Designing a nanobody against a YqcC-like domain-containing protein

A surface rich in proline, leucine and aromatic rings offers few charges to pair with, so a binder must rely largely on matching its shape while satisfying any polar groups it buries. That is the problem posed by this site on a YqcC-like domain-containing protein from Enterobacterales. The binder is a nanobody of 123 residues. All structures and binding outcomes described here are computed predictions, and none comes from an assay.

Target sequence: MTPLLLQRLEQLETLLRDHHHWQETPPSASALASSQPFCLDTLEPLEWLQWVLIPRMRALIAAQQPLPQNFAIAPYFEVALTAATPGHAPILHSLTQLDALFMDDPA

Starting nanobody: QVQLVETGGGLVQPGGSLRLSCTASGFLSDDDYMNWVRQAPGKGLEWLSRIDVDDGDTKYADSVKGRFTISRDNAKNTLYLQMNSLQPDDTAVYFCARAEYDEEIKQDIIYSWGQGTQVTVSS

A model of the two together, with the target as the first chain:
């Protein structure tokens, strides 16, 4: 799990950089503290990936803390990203691969 | 897995009302929040309201407070959004969505969406 998870996070970061979504300046602390799902009111979808998901996952791995169970985020991005978003197809595919690491049972 | 299906969208005149329904085809956990979210043409997603599956506690975005009412029929496993005093800027695709707080990520995660239902408010 952990080596493959690190690879999926690196792949996702590379896609965000290659398609010019990776930002140099972080959002405000209040934006990151949003109480809404995915920080919908304060962050764009790909900002949430860069500033919330990727750093949190990497921190969990580095601290050898438990990883999420029954985790899936690709459905949000299927709704939130459009065909006009640069790199949307490979980004969605990468998110589906990330979600697949956390799948226990098909319904 | 839970599947969500929205119905009740359509064309309505300004000042009108609609009630949206969302039927869940599976168990909802007591840890779940059910949400309504909309996306206006060319805009991002806007969260509107949520209801706690466990205790029925509700919350609303300021933009819809007083006009929209979220409710749930547990026996029918159905979520509702009553929308009153509709205006043209309420035109959007409306989604119901299932969320749960993930303790490891420390975020509410939407992990199931319906296909959405179109609401158009036009004279």
């Amino acid at each position: 799990m952990t080596p493959l998870l690190l690879q999926r996070l690196e792949q996702l970061e590379t896609l965000l950089r290659d398609h010019h979504h990776w930002q140099e300046t972080p959002p405000s602390a209040s934006a990151l503290a949003s109480s809404q799902p995915f920080c919908l009111d304060t962050l764009e979808p790909l900002e949430w990936l860069q500033w919330v998901l990727i750093p949190r996952m990497r921190a969990l791995i580095a601290a050898q803390q438990p990883l999420p169970q029954n985790f899936a985020i690709a459905p949000y991005f299927e709704v939130a990203l459009t065909a006009a978003t640069p790199g949307h197809a490979p980004i969605l595919h990468s998110l589906t691969q990330l979600d697949a690491l956390f799948m226990d049972d098909p319904a | 897995q839970v599947q969500l299906v929205e119905t009740g969208g359509g064309l309505v005149q300004p000042g009108g009302s609609l009630r949206l329904s969302c039927t869940a085809s599976g168990f909802l956990s007591d840890d779940d929040y059910m949400n309504w979210v909309r996306q206006a043409p060319g805009k991002g997603l806007e969260w509107l309201s949520r209801i706690d599956v466990d205790d029925g506690d509700t919350k609303y975005a300021d933009s819809v407070k007083g006009r929209f009412t979220i409710s749930r029929d547990n026996a029918k496993n159905t979520l509702y959004l009553q929308m009153n005093s509709l205006q043209p800027d309420d035109t959007a695709v409306y989604f119901c969505a299932r969320a749960e707080y993930d303790e490891e990520i420390k975020q509410d995660i939407i992990y199931s969406w319906g296909q959405g239902t179109q609401v158009t408010v036009s004279s």

Numbering runs sequentially along each chain and follows no antibody scheme. At the start, the binder's framework residues Leu45, Phe95 and Trp113 gather around target Val79, and its Trp47 rests against target Gln36 and Pro37. The other main contacts come from the third complementarity-determining loop, CDR3. Each variant is made from, and compared with, the best design so far.

1. The change p.Glu104Tyr replaces a CDR3 glutamate that only grazes target Arg56, Leu60, Pro66 and Pro68. Per the model, it probably boosts affinity for the target. Tyr104 lies against target Leu60, Pro66 and Pro68, and its backbone forms a hydrogen bond with Arg56. An uncharged side chain probably suits this nonpolar patch better than a carboxylate, which is costly to remove from water. The change is carried forward.

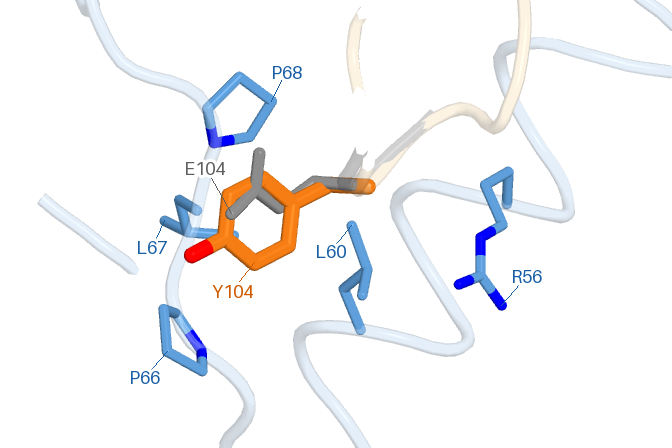
The p.Glu104Tyr change, with the old side chain gray, the new one orange, and target Arg56, Leu60 and Pro66 to Pro68 blue. Dashes in these pictures mark polar contacts in a single prediction; only those that persist from model to model count as bonds in the text.

2. In CDR3, p.Asp108Trp puts a large ring in place of an aspartate resting on target Pro37. Once it is introduced, the nanobody is predicted to bind neither more tightly nor more weakly. Trp108 still touches Pro37 and adds a backbone-to-backbone hydrogen bond with target Phe38. Other contacts appear, but binder Tyr104 leaves target Leu60, so gains and losses may cancel. Asp108 stays.

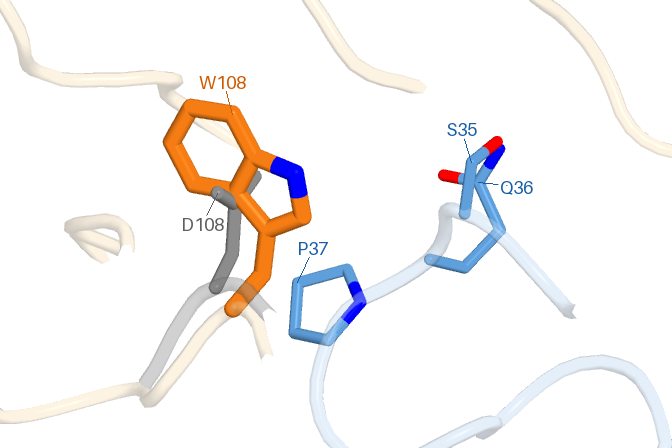
The p.Asp108Trp change beside target Ser35, Gln36 and Pro37.

3. The change p.Lys106Asp reverses the charge of a CDR3 lysine lying against target Arg56, which is also positive. Think of it as neutral for predicted binding. Asp106 makes no lasting contact with the target, so any relief from repulsion may be offset by lost packing. Lys106 is retained.

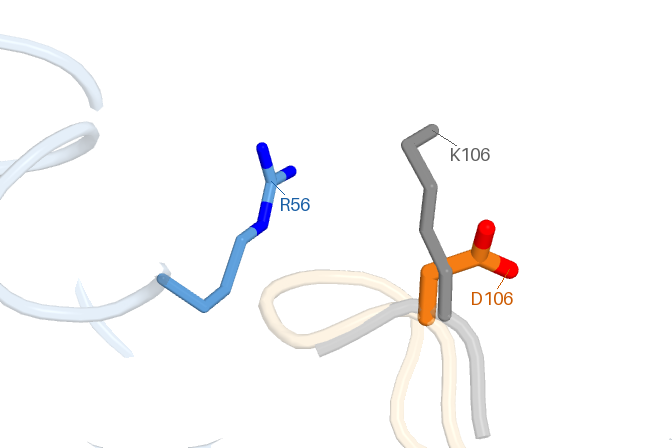
The p.Lys106Asp change beside target Arg56.

4. In CDR2, p.Lys59Leu replaces a lysine that just brushes target Ser35. Here the change keeps predicted binding steady. Leu59 finds no consistent partner, probably because it sits at the edge of the interface, and it is not adopted.

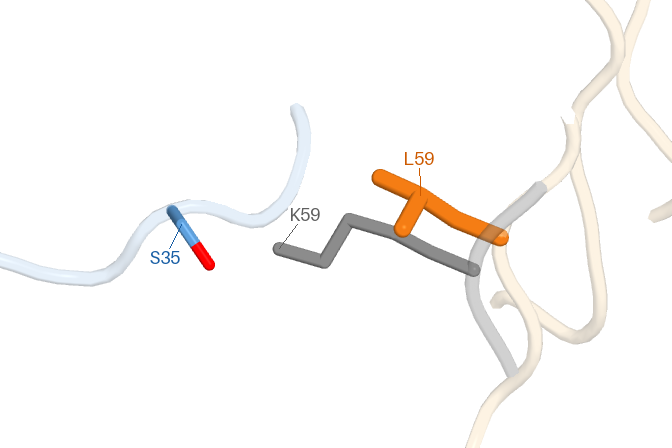
The p.Lys59Leu change near target Ser35.

5. This variant combines p.Tyr104Gln and p.Gln107Tyr in CDR3. Tyr104 covers target Leu60, Pro66 and Pro68, while Gln107 both touches and hydrogen bonds to target Trp48. Per the model, the pair probably does not alter affinity. Gln104 keeps the backbone bond to target Arg56 and meets Leu67 and Pro68. Tyr107 trades Trp48 for target Leu32, Cys39 and Val52, bonding to the Leu32 backbone. The new contacts may roughly replace the old, although the two effects cannot be separated here. Neither change is kept.

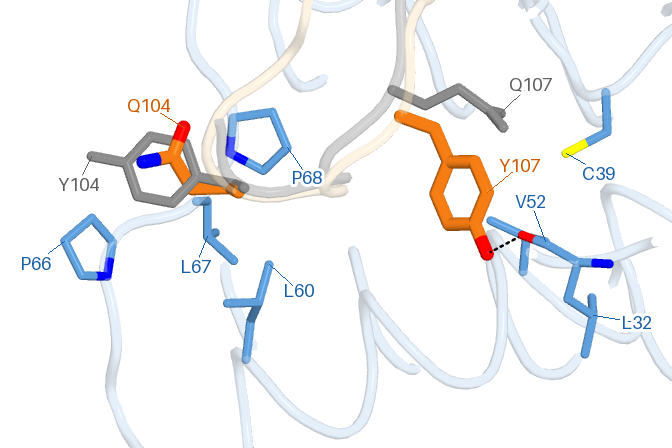
The p.Tyr104Gln and p.Gln107Tyr changes among target Leu32, Cys39, Val52, Leu60 and Pro66 to Pro68.

6. The change p.Ile109Val trims one carbon from a CDR3 side chain nestled against target Phe38 and Trp48. Once it is introduced, the nanobody becomes a weaker binder in the model. Val109 holds Phe38 and touches target Phe71 but loses Trp48, which suggests that the reach of isoleucine matters among these rings. Ile109 stays.

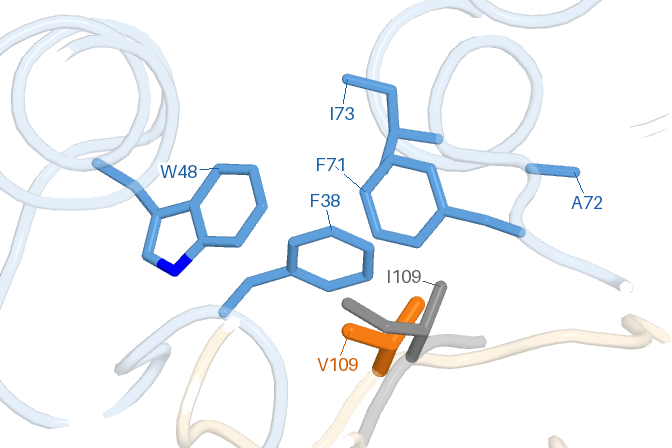
The p.Ile109Val change among target Phe38, Trp48 and Phe71 to Ile73.

7. Made alone, p.Gln107Tyr removes the glutamine that leans on and hydrogen bonds to target Trp48. Think of it as a downgrade to predicted binding. Tyr107 again bonds to the backbone of target Leu32 and touches Cys39 and Val52, but these contacts apparently fail to repay the loss of Trp48. The neutral result of variant 5 therefore hints that Gln104 compensates in that setting. Gln107 is retained.

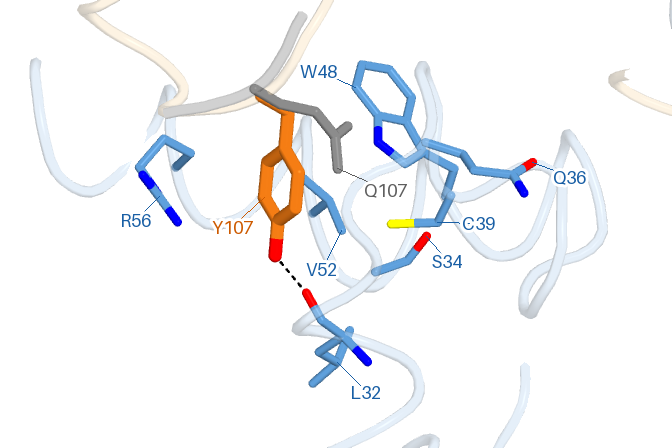
The p.Gln107Tyr change with target Leu32, Cys39, Trp48 and Val52.

8. The change p.Lys59Ile puts a branched side chain where the CDR2 lysine skims target Ser35. Here it leaves modelled binding about where it was. Like leucine, isoleucine gains no stable contact, which supports the view that this position contributes little. Lys59 stays.

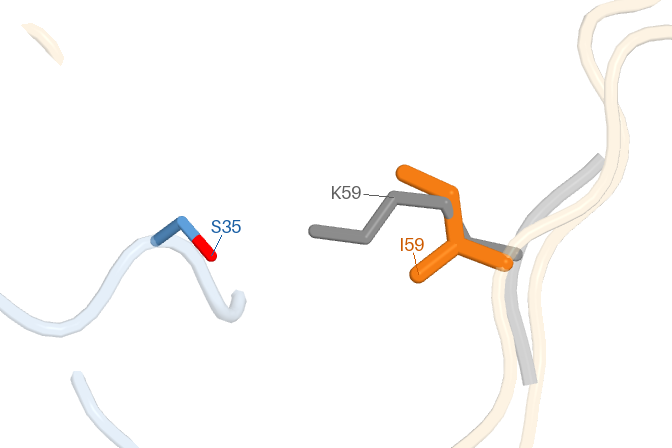
The p.Lys59Ile change near target Ser35.

9. This variant pairs p.Asp108Val with p.Ile110Leu in CDR3. Both original residues touch target Pro37, and Ile110 also meets target Phe38. Per the model, the pair probably boosts affinity. Those contacts persist, and Val108 adds a backbone-to-backbone hydrogen bond with Phe38. Nearby, the backbone of binder Lys106 bonds to target Arg56 and binder Gln107 reaches target Val52, though some contacts lapse, including that of binder Tyr104 with target Pro68. The loop may be better seated, but neither change can take the credit alone, and Trp108 makes the same Phe38 bond without benefit. Both changes are carried forward.

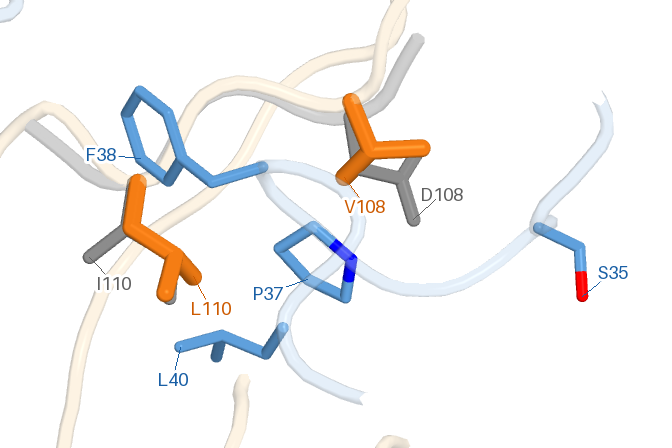
The p.Asp108Val and p.Ile110Leu changes beside target Ser35, Pro37, Phe38 and Leu40.

10. In CDR3, p.Ile105Tyr enlarges a residue that sits against target Arg56 and Phe71 and bonds to Arg56 through its backbone. Once it is introduced, the nanobody is predicted to become a much weaker binder. Tyr105 touches target Arg56 and Ala59 but lacks the hydrogen bond. The whole binder shifts, gaining contacts at target Pro37 and Leu40 while its Tyr104 leaves target Leu60 and Pro66. The ring probably cannot fit where isoleucine does, and Ile105 stays.

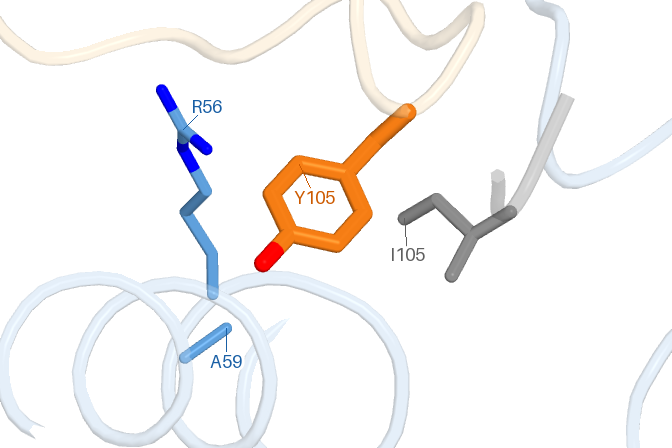
The p.Ile105Tyr change near target Arg56 and Ala59, with the old binder laid onto the new pose.

11. The changes p.Asp55Ser in CDR2 and p.Tyr111Gly in CDR3 come together. Asp55 has no regular partner on the target, and Tyr111 rests on target Ala72. Think of the pair as an upgrade to predicted binding. Ser55 likewise lacks a partner, and Gly111 only skims target Ala72 and Pro75. However, binder Tyr104 gains target Leu67 and Pro68, and binder Ile105 gains target Trp48. Removing a bulky ring may let the loop settle, although a contribution from the lost charge cannot be excluded. Both changes are carried forward.

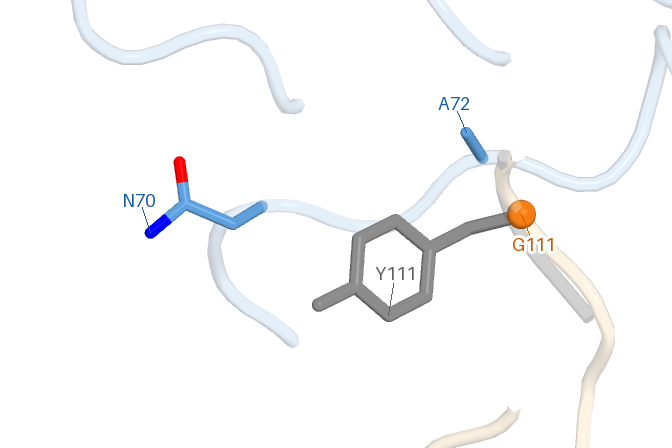
The p.Tyr111Gly change near target Asn70 and Ala72.

12. This variant joins p.Tyr104Val to p.Ile105Gln. Tyr104 spans target Pro66, Leu67 and Pro68, while Ile105 contacts target Trp48, Arg56, Met57 and Phe71 and makes its backbone bond to Arg56. Here the pair lowers predicted binding. Neither new residue holds a steady contact, and the nanobody sits differently on the target. Shortening one side chain and making its neighbor polar probably removes a nonpolar anchor, though the share of each is unknown. Neither is kept.

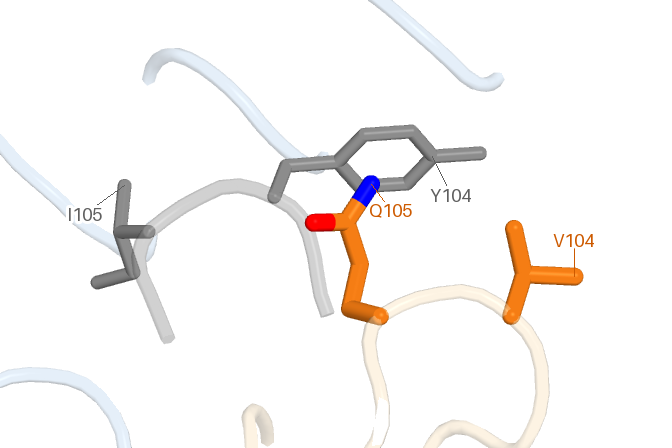
The p.Tyr104Val and p.Ile105Gln changes, with the old binder laid onto the new pose and no target residue close enough to draw.

13. The changes p.Asp54Gly and p.Tyr104Gly remove two side chains. Asp54, in CDR2, makes no stable contact, whereas Tyr104 covers target Pro66 to Pro68. Per the model, the pair probably lowers affinity sharply. Neither glycine engages the target, and the binder adopts a different pose. Lost packing at position 104 is the likelier cause, but added flexibility in CDR2 could also contribute. The variant is set aside.

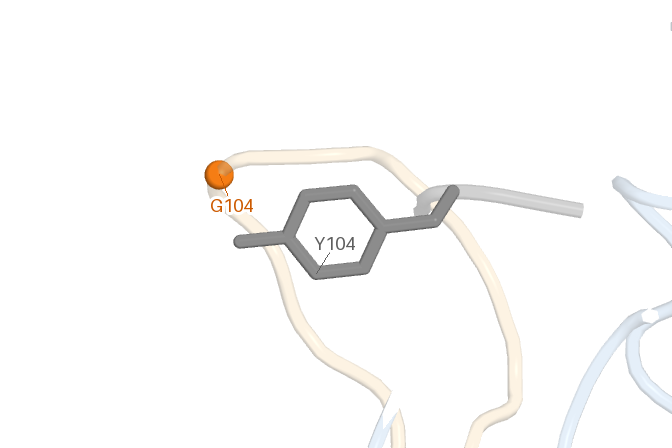
The p.Tyr104Gly change, with the old binder laid onto the new pose and no target residue within drawing range.

14. The change p.Tyr104Phe takes only the hydroxyl from the ring lying on target Pro66, Leu67 and Pro68. Once it is introduced, the nanobody is expected to be neither a tighter nor a weaker binder. Phe104 touches the same residues, implying that the hydroxyl adds little. Tyr104 remains in the best design so far.

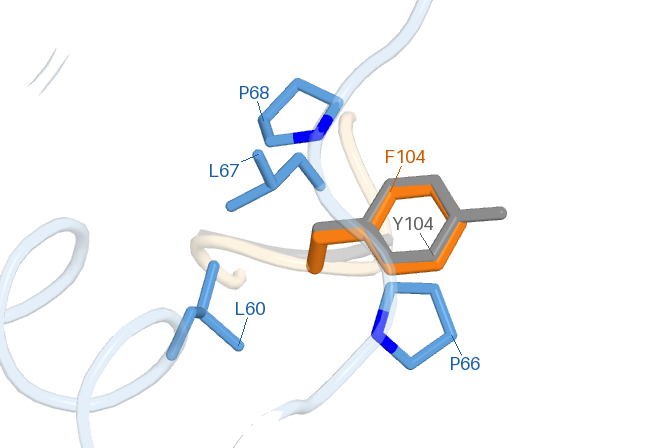
The p.Tyr104Phe change against target Leu60, Pro66, Leu67 and Pro68.

15. In CDR3, p.Lys106Trp replaces the lysine whose backbone now bonds to target Arg56. Think of it as a large downgrade to predicted binding. Trp106 presses against Arg56, but binder positions 105 and 106 both lose their backbone bonds to that arginine. Since aspartate is tolerated in an earlier design, the bulk of the ring is a likelier cause than the missing positive charge. Lys106 stays.

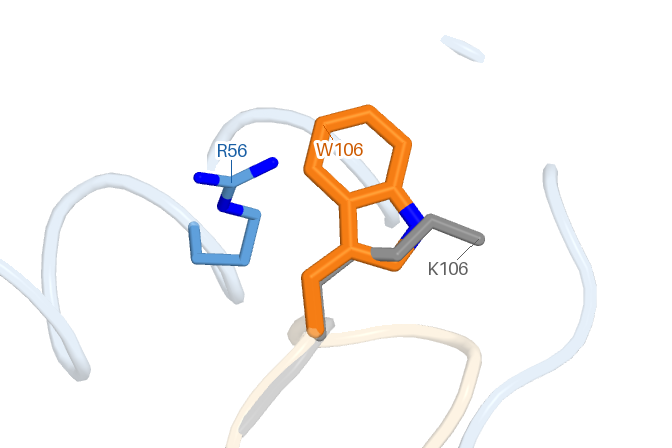
The p.Lys106Trp change beside target Arg56.

16. The change p.Ala99Gly removes a methyl group near the start of CDR3, where alanine has no consistent contact with the target. Here it raises predicted binding. Gly99 has no such contact either, while binder Ile109 exchanges target Phe71 for Ile73 and binder Ile105 leaves target Trp48. These contacts do not clearly explain the gain, though glycine may let the loop adopt a less strained shape. The change is carried forward.

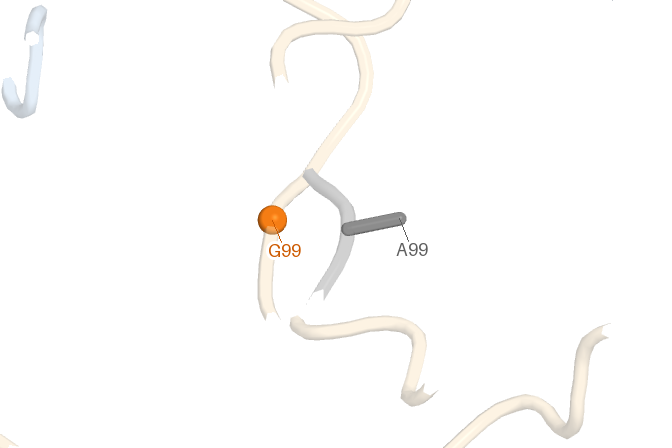
The p.Ala99Gly change, with no target residue near enough to draw.

17. In CDR3, p.Leu110Val shortens the side chain that rests on target Pro37 and Phe38. Per the model, it probably lowers affinity a great deal. Val110 keeps both partners and binder Leu45 gains target Leu40, but binder Tyr104 loses target Leu67 and Pro68. The shorter side chain may reseat the loop at the expense of packing farther along it. Leu110 is retained.

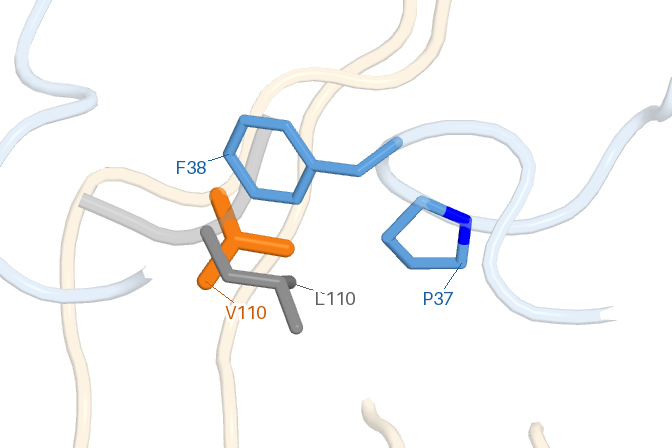
The p.Leu110Val change against target Pro37 and Phe38.

18. This variant combines p.Ile109Met and p.Leu110Arg. Ile109 lies among target Phe38, Trp48 and Ile73, and Leu110 covers target Pro37 and Phe38. Once both are introduced, the nanobody becomes a far weaker binder in the model. Met109 meets Pro37 and Phe38, while Arg110 merely brushes target Asn70 and Ala72. The binder shifts, and its Tyr104 comes away from target Pro66 to Pro68. A charge at a nonpolar contact is a plausible cause, but methionine may share the blame. Neither change is kept.

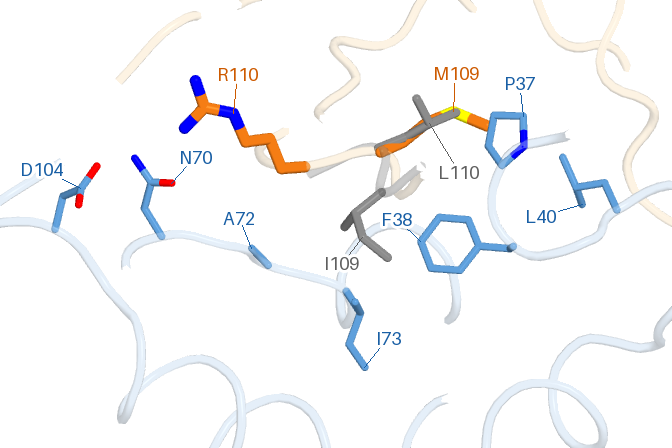
The p.Ile109Met and p.Leu110Arg changes among target Pro37, Phe38, Leu40, Asn70, Ala72 and Ile73.

The best design overall is variant 16, which carries p.Asp55Ser, p.Ala99Gly, p.Glu104Tyr, p.Asp108Val, p.Ile110Leu and p.Tyr111Gly. It is predicted to bind far better than the starting nanobody, and its interface is modelled with confidence.

Final nanobody: QVQLVETGGGLVQPGGSLRLSCTASGFLSDDDYMNWVRQAPGKGLEWLSRIDVDSGDTKYADSVKGRFTISRDNAKNTLYLQMNSLQPDDTAVYFCARGEYDEYIKQVILGSWGQGTQVTVSS

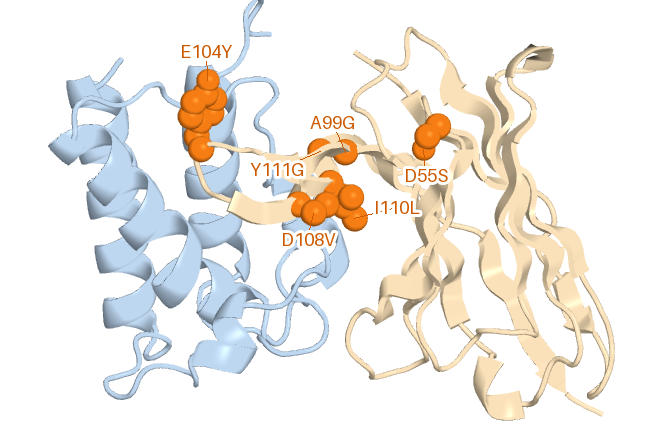
The final complex, with the target pale blue, the binder pale orange and the side chains that differ from the start as orange spheres.

For this target, the predictions favor an interface carried by CDR3 positions 104 to 110. Binder position 104 suits a sizeable uncharged side chain over target Leu60 and Pro66 to Pro68: tyrosine and phenylalanine serve alike, and glutamine is tolerated in one pairing. Isoleucine is favored at 105 and 109, glutamine at 107 against target Trp48, and Val108 together with Leu110 at target Pro37 and Phe38. The loop's backbone supplies hydrogen bonds to target Arg56 and Phe38. Glycine is favored on its flanks, at 99 and, in company with Ser55, at 111. Framework Leu45, Trp47, Phe95 and Trp113 complete the interface, although no variant tests them.

The predictions disfavor bulky rings at binder positions 105 and 106, tyrosine alone at 107, and shortening 109 or 110 to valine. Paired changes also count, less certainly, against small residues at 104, a polar one at 105 and a charge at 110. Above all, they favor side chains sized to fill the target's nonpolar patches while leaving the loop's backbone hydrogen bonds intact.